# Changing a nanobody against a ketopantoate reductase family protein

The target is a ketopantoate reductase family protein from Sodalis, possibly a single domain of it.

Target sequence: MPSITTALWEKWILLSSLGGITCLMRGTIGQVAAAPGGEAFAHALIEEVASVAEAGGYRRRDEVIAETTSLLTQ

Starting nanobody, numbered sequentially: EVKLVESGGGLVQPGGSLRLSCAASGSISSFMAMGWYRQTPGKQRDLVADITRRGSIHYGDSVKGRFTISRDNTKNTVYLQMNSLKPEDTAVYYCYGVDRYGTQYWGQGTQVTVSS

Predicted starting complex, target first:
């Protein structure tokens, strides 16, 4: 089981990435993922959000980042 | 405004290789991601590969293990090395970039044809 702090960072990564992708691309996650270029943008934004969490002390769990990426590109 | 120009497409036999290049008219450091999409007639453009600003790389499932994306920031150029080409890889290949505001940039496309 991850620590409370780790779990909170991972929820924050998911929610911040979701909000950023949908807001900047002006669509639901499904619309963005289906649109040309949406996947590449989502990949990049998730990495930027994860980097903010890492600057705050989060130790990245690659499996969780991969799961978040899969969830936000479908 | 940055413009993207592809080169390196052509006709190749199955099992062959091609290397695509995408030159940007300005700095690519402002892009959050760059990469390659491809399109066959009647279908939407599909992700082939992208490389993010921080260096993470993602491939479409059908090309993983056969294609390699790379970037040279000093030349403002992104490359796609395509090995073990199959007829299914026949498509127009588009260079792609997106900046931090979500603005998308597309090249004109280069034809890749894999046929005996």
């Amino acid at each position: 089981m991850p620590s409370i702090t780790t779990a909170l960072w991972e929820k924050w990564i998911l929610l911040s990435s979701l909000g950023g992708i949908t807001c900047l691309m002006r669509g639901t996650i499904g619309q963005v993922a289906a649109a040309p270029g949406g996947e590449a943008f989502a990949h990049a934004l998730i990495e930027e959000v994860a980097s903010v969490a890492e600057a705050g002390g989060y130790r990245r769990r690659d499996e969780v980042i991969a799961e978040t990426t899969s969830l936000l590109t479908q | 405004e940055v413009k993207l120009v592809e080169s390196g497409g052509g006709l190749v036999q199955p099992g062959g290789s091609l290397r695509l290049s995408c030159a940007a008219s300005g700095s690519i450091s402002s892009f959050m991601a760059m990469g390659w999409y491809r399109q066959t007639p009647g279908k939407q453009r599909d992700l082939v590969a992208d490389i993010t600003r921080r260096g993470s790389i993602h491939y479409g499932d059908s090309v993983k293990g056969r294609f390699t994306i790379s970037r040279d920031n000093t030349k403002n150029t992104v490359y796609l090395q395509m090995n073990s080409l199959k007829p299914e890889d026949t498509a127009v290949y588009y260079c792609y970039g997106v900046d931090r505001y979500g603005t998308q940039y597309w090249g004109q496309g280069t034809q890749v044809t894999v046929s005996s």

None of these binders has been made or assayed, and all structures and binding effects are predictions.

## T52L

The binder is altered by T52L, and its predicted grip on the target tightens. In CDR2, Thr52 rests against the target's His43 and Ala44. Leucine keeps both and reaches Glu47, so the gain plausibly comes from covering more of this helix with a nonpolar side chain. The binder's Met32 and Tyr37 also exchange some contacts. This mutant becomes the working design.

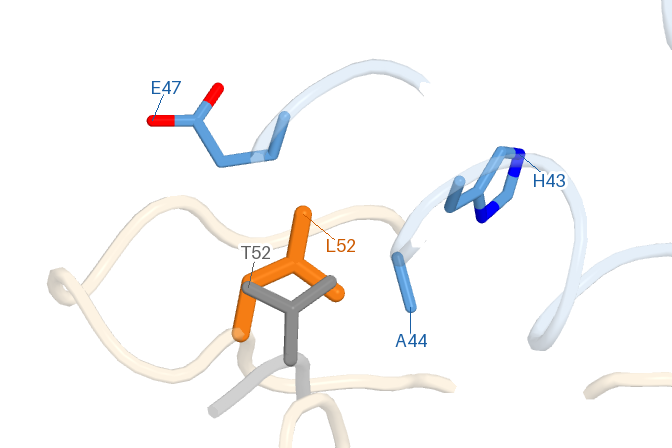
T52L beside target His43, Ala44 and Glu47, with the old side chain gray, the new one orange and target residues blue. Each close-up shows one of several predicted models, with close polar atoms joined by dashes; the text goes by what most predictions agree on, which may be fewer bonds.

## D50R+Y96S

Against the target, D50R+Y96S makes for a far worse predicted binder. Asp50 in CDR2 hydrogen-bonds to target His43, and Tyr96 in CDR3 to the backbone of target Gly37; both lie against target Ala40. The mutant cannot be placed reliably. Either the charge reversal or the loss of the aromatic ring could be responsible.

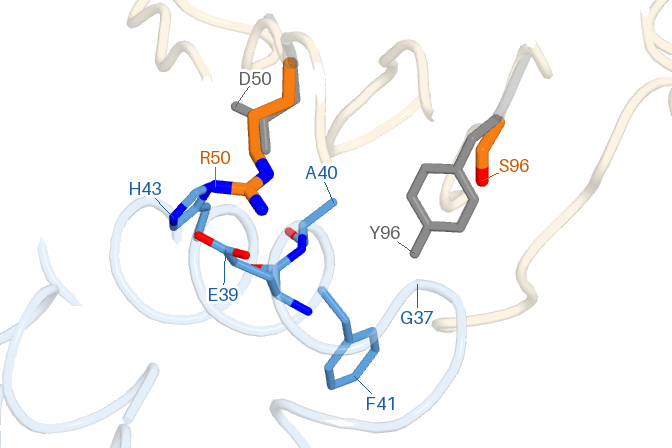
D50R+Y96S laid onto the working design's pose, near target Gly37, Ala40 and His43.

## R53S+G102K

Compared with the working design, R53S+G102K is predicted to bind worse. Serine gives up the salt bridge from Arg53 in CDR2 to target Glu48. In CDR3, Gly102 only grazes target Phe41, whereas lysine packs against it and forms its own bridge to Glu48. The new pairing apparently does not make up for what is lost.

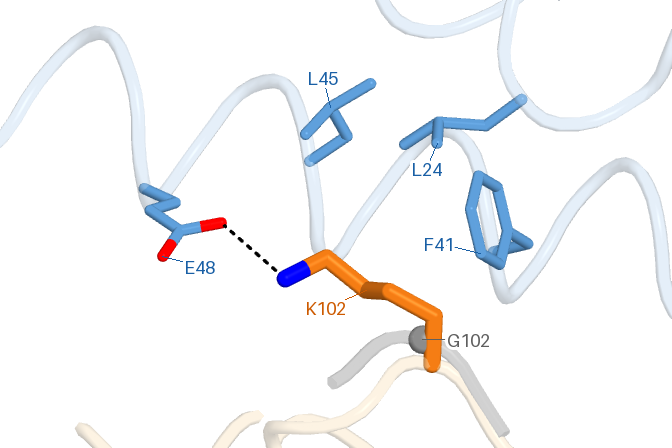
G102K with target Leu24, Phe41, Leu45 and Glu48.

## Y96P+G102D

The changes Y96P+G102D greatly loosen the modelled grip. No dependable pose emerges. Proline cannot supply the hydrogen bond from Tyr96 to target Gly37 and may distort the base of CDR3, while Asp102 would bring a charge near the ring of target Phe41.

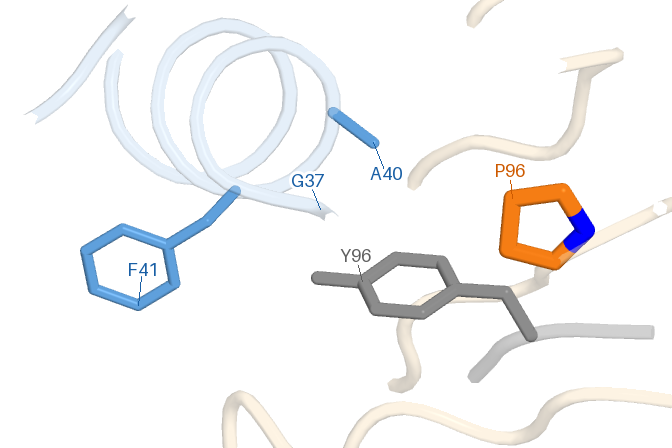
Y96P with target Gly37, Ala40 and Phe41.

## R54T+G102A

R54T+G102A makes for a better predicted binder. In CDR2, Arg54 leans on target Ser51; threonine instead touches and hydrogen-bonds to target Glu47, which also gains a bond from binder Ser56. Ala102 adds a methyl group against target Phe41. Either the polar or the nonpolar gain could explain the result, and both changes are carried forward.

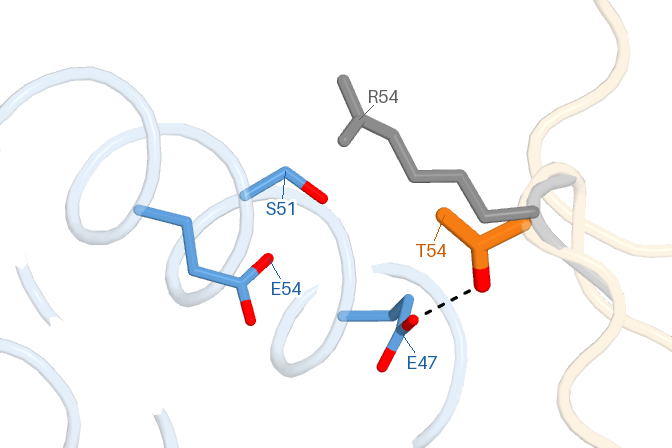
R54T with target Glu47, Ser51 and Glu54.

## M32H+D50Y

Relative to the working design, M32H+D50Y is computed to be far worse. His32 in CDR1 touches target Glu48, as methionine does. Tyr50 retains the hydrogen bond to target His43 and adds one to Glu39, but framework Tyr37 loses its hold on target Ala40, and framework Leu47 leaves Glu39. The bulky ring may displace its neighbours.

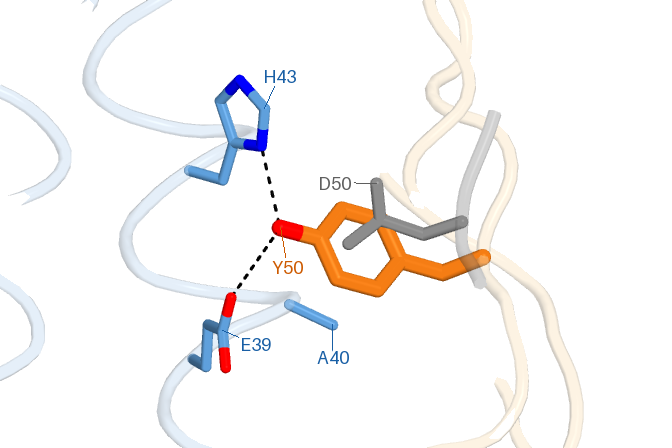
D50Y with target Glu39, Ala40 and His43.

## L52Y+R53T

The binder is altered by L52Y+R53T, and its expected grip weakens sharply. With no trustworthy pose, the cause is uncertain. Threonine cannot reproduce the salt bridge from Arg53 to target Glu48, and tyrosine may be too large for the place Leu52 occupies between target His43 and Glu47.

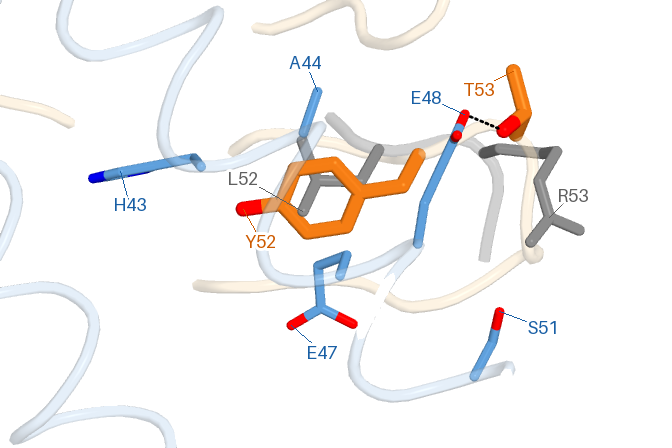
L52Y+R53T with target His43, Ala44, Glu47 and Glu48.

## L52D+T54D

Against this target, L52D+T54D yields a much poorer predicted binder. Leu52 and Thr54 both contact target Glu47, so the changes would set two carboxylates beside an acidic patch. Repulsion is a reasonable inference, although the mutant has no reliable pose to confirm it.

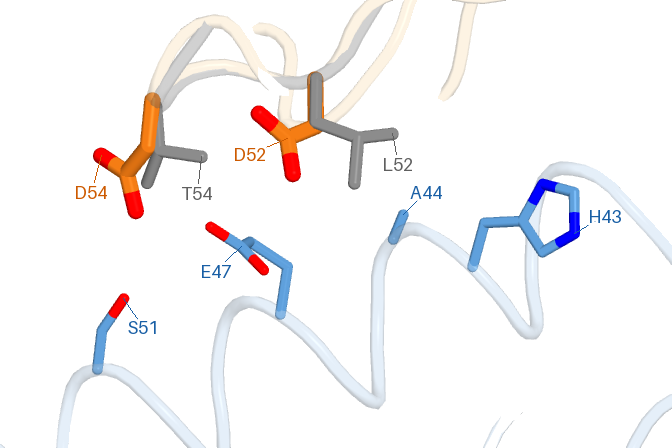
L52D+T54D laid onto the working design's pose, near target His43, Ala44, Glu47 and Ser51.

## T54H+H58S

Set beside the working design, T54H+H58S is predicted to be far worse. The changes remove the Thr54 hydroxyl that bonds to target Glu47 and the His58 ring, also in CDR2, that rests on target His43. The mutant's placement is uncertain, and the two losses cannot be separated.

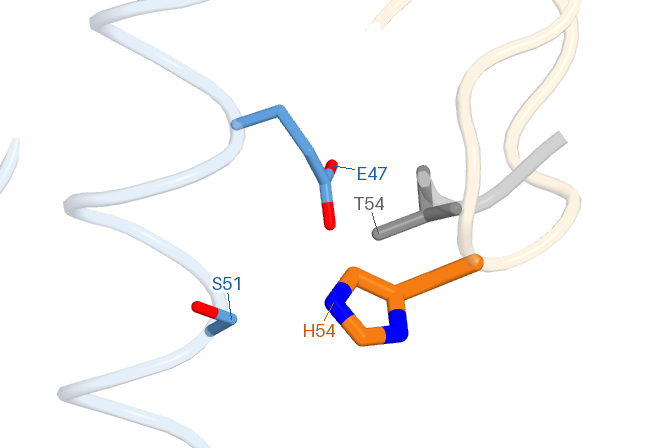
T54H with target Glu47 and Ser51.

## L52T+S56T

With L52T+S56T, the predicted grip stays about as it was. Thr52 keeps contact with target Glu47 but not His43, Thr56 preserves serine's hydrogen bond to Glu47, and binder Met32 picks up target Ala44. Leucine thus seems dispensable in this setting, but the working design retains Leu52 and Ser56.

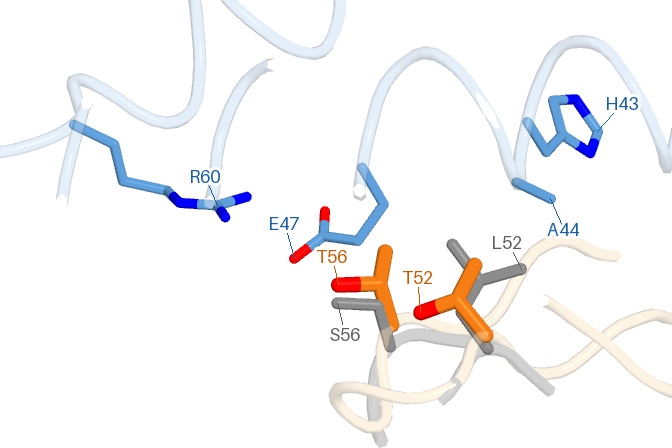
L52T+S56T with target His43, Ala44, Glu47 and Arg60.

## H58N+Q104Y

H58N+Q104Y makes for a far worse binder in the prediction. Asparagine removes the His58 ring from target His43, while tyrosine adds bulk in CDR3, where Gln104 only brushes target Met25, Pro36 and Gly37. No credible pose shows which change matters more.

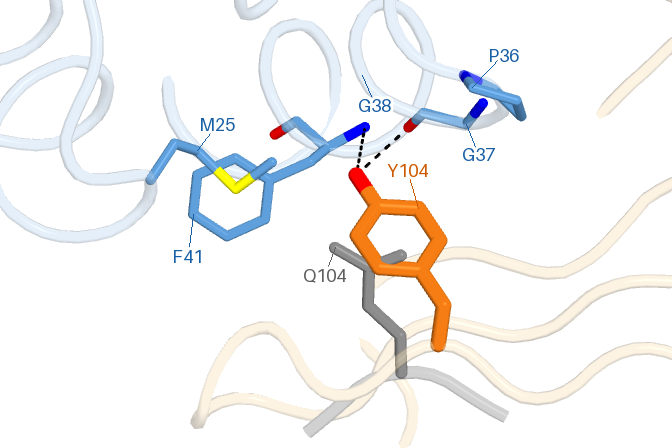
Q104Y with target Met25, Pro36, Gly37 and Phe41.

## H58K

Compared with the working design, H58K is expected to bind far worse. This change alone leaves the complex without a reliable arrangement. A flexible, positively charged lysine appears to be a poor substitute for the flat ring that His58 lays against target His43.

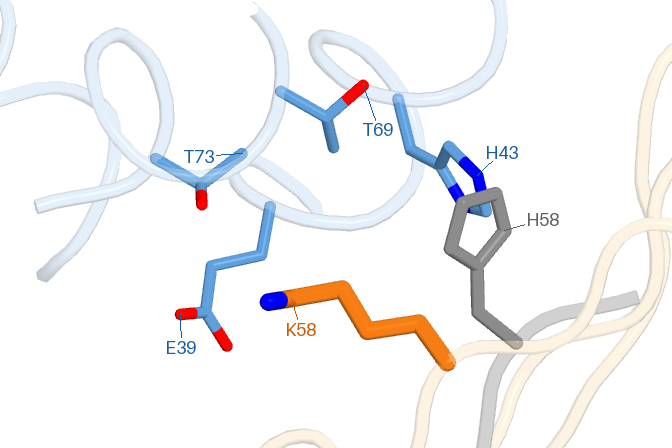
H58K with target Glu39, His43, Thr69 and Thr73.

## L52K+S56I

The binder is altered by L52K+S56I, and its computed grip becomes much looser. Isoleucine cannot make the hydrogen bond from Ser56 to target Glu47. Lysine might pair with that glutamate, but it replaces leucine's branched nonpolar surface against target His43. The pose is too uncertain to settle the cause.

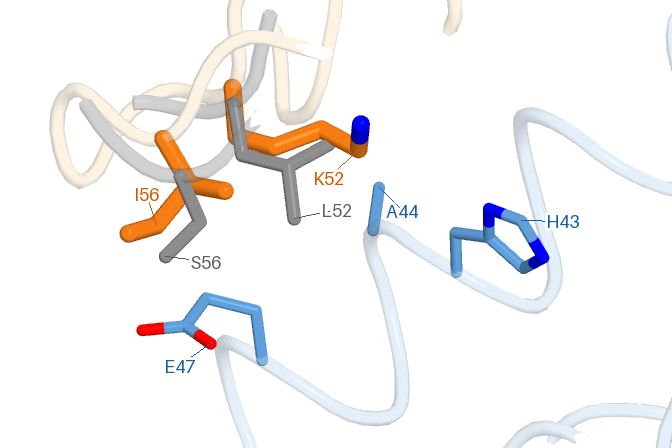
L52K+S56I with target His43, Ala44 and Glu47.

## M32I+D99T

Against the target, M32I+D99T gives a better predicted binder. Met32 touches only target Glu48, whereas isoleucine also meets Phe41 and Ala44. In CDR3, Asp99 has no steady contact and threonine just grazes Phe41. Binder Tyr37 regains a hydrogen bond to the backbone of target Gly37, and Ala102 reaches target Leu24. Fuller nonpolar packing is a likely reason, though neither change is tested alone. Both join the working design.

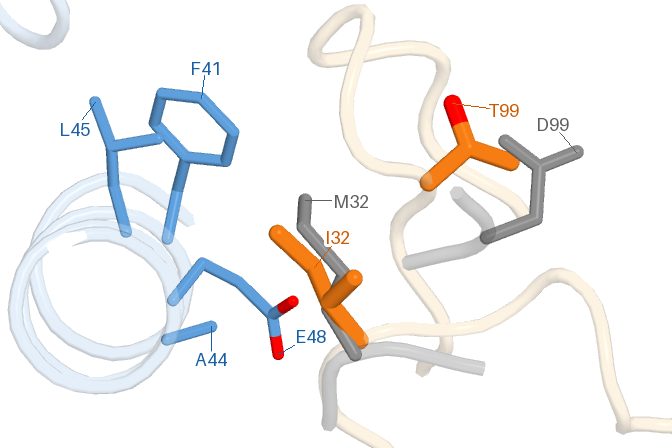
M32I+D99T with target Phe41, Ala44, Leu45 and Glu48.

## A102L

Relative to the working design, A102L is predicted to be far worse. Alanine touches target Leu24 and Phe41. Leucine keeps only Phe41, and binder Ile32 loses its contact with that ring. The larger side chain probably disturbs a snug fit.

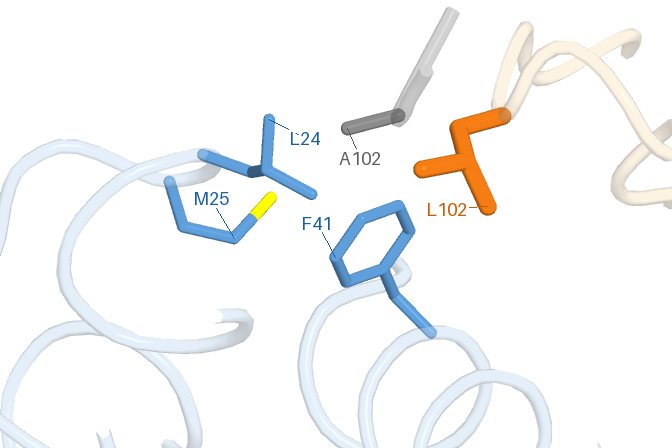
A102L with target Leu24, Met25 and Phe41.

## D50N+H58E

The changes D50N+H58E greatly weaken the modelled grip. Asn50 bonds to the backbone of target Ala40 instead of His43, and Glu58 takes over the bond to that histidine. Meanwhile, binder Leu52 leaves His43 and Thr54 loses its bond to target Glu47. Moving the acid seems to unsettle CDR2, and a new bond from binder Gln104 to the backbone of target Pro36 does not compensate.

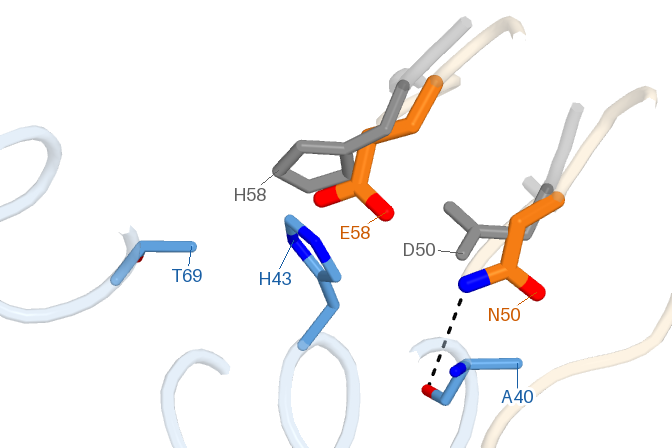
D50N+H58E with target Ala40, His43 and Thr69.

## T54S+A102V

T54S+A102V makes for a much worse predicted binder. Serine preserves threonine's contacts with target Glu47. Valine keeps target Phe41 but trades Leu24 for Met25, and binder Ile32 loses target Glu48. Crowding at position 102 would agree with A102L, although a cost from serine cannot be excluded.

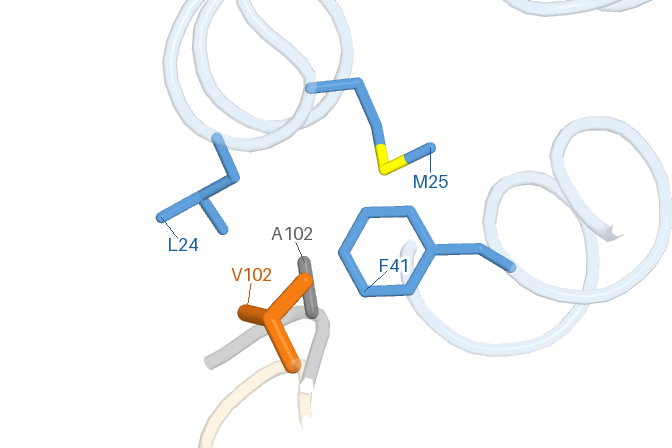
A102V with target Leu24, Met25 and Phe41.

## R100Y+A102G

Set against the working design, R100Y+A102G is computed to be far worse. Position 100 in CDR3 only skims the target as either arginine or tyrosine. Glycine gives up alanine's packing against target Leu24 and Phe41, leaving faint contacts with Met25 and Phe41. The missing methyl group is a plausible cause, but it is not isolated here.

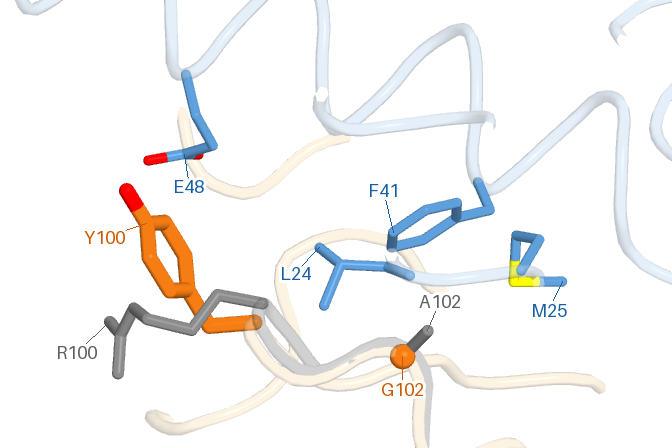
R100Y+A102G with target Leu24, Met25, Phe41 and Glu48.

## T52L+R54T+G102A+M32I+D99T

The best design carries these five changes and is predicted to bind far better than the starting nanobody, with a confidently modelled interface.

Final sequence: EVKLVESGGGLVQPGGSLRLSCAASGSISSFIAMGWYRQTPGKQRDLVADILRTGSIHYGDSVKGRFTISRDNTKNTVYLQMNSLKPEDTAVYYCYGVTRYATQYWGQGTQVTVSS

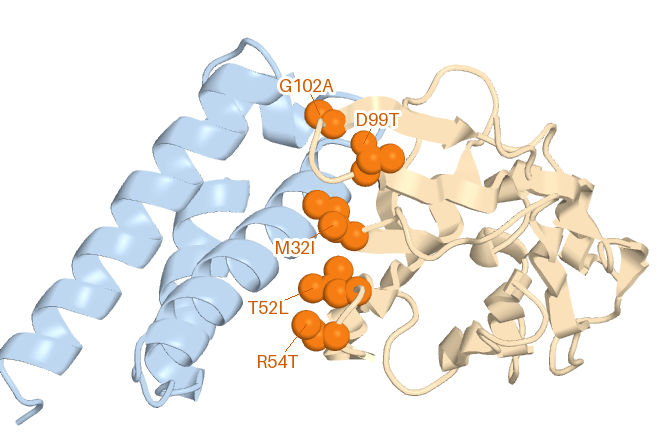
The whole final complex, with the target pale blue, the binder pale orange and the changed side chains as orange spheres.

## What the target wants from a binder

The predictions favor closely fitted nonpolar side chains around target Phe41, supplied by binder Ile32, Val98 and Ala102. Size appears critical at position 102: leucine alone is very costly, and mutants that replace alanine with valine or glycine also fare badly.

Around target His43, they favor the short acid Asp50, the ring of His58 and a modest, uncharged residue at position 52, such as leucine. Every mutant that replaces Asp50 or His58 is predicted to be far worse, although only His58 is changed alone.

At the acidic patch, they favor small hydroxyl donors, Thr54 and Ser56, for target Glu47, and the positive Arg53 for target Glu48. At the other end, the aromatic Tyr37, Tyr96 and Trp106 together cover target Pro36, Gly37 and Ala40, with both tyrosines bonding to the backbone, while binder Leu47 rests on target Glu39.

The predictions argue against acids facing target Glu47, extra bulk at binder positions 50 and 102, and the removal of Tyr96. They also discourage gaining a new hydrogen bond or salt bridge at the expense of established contacts.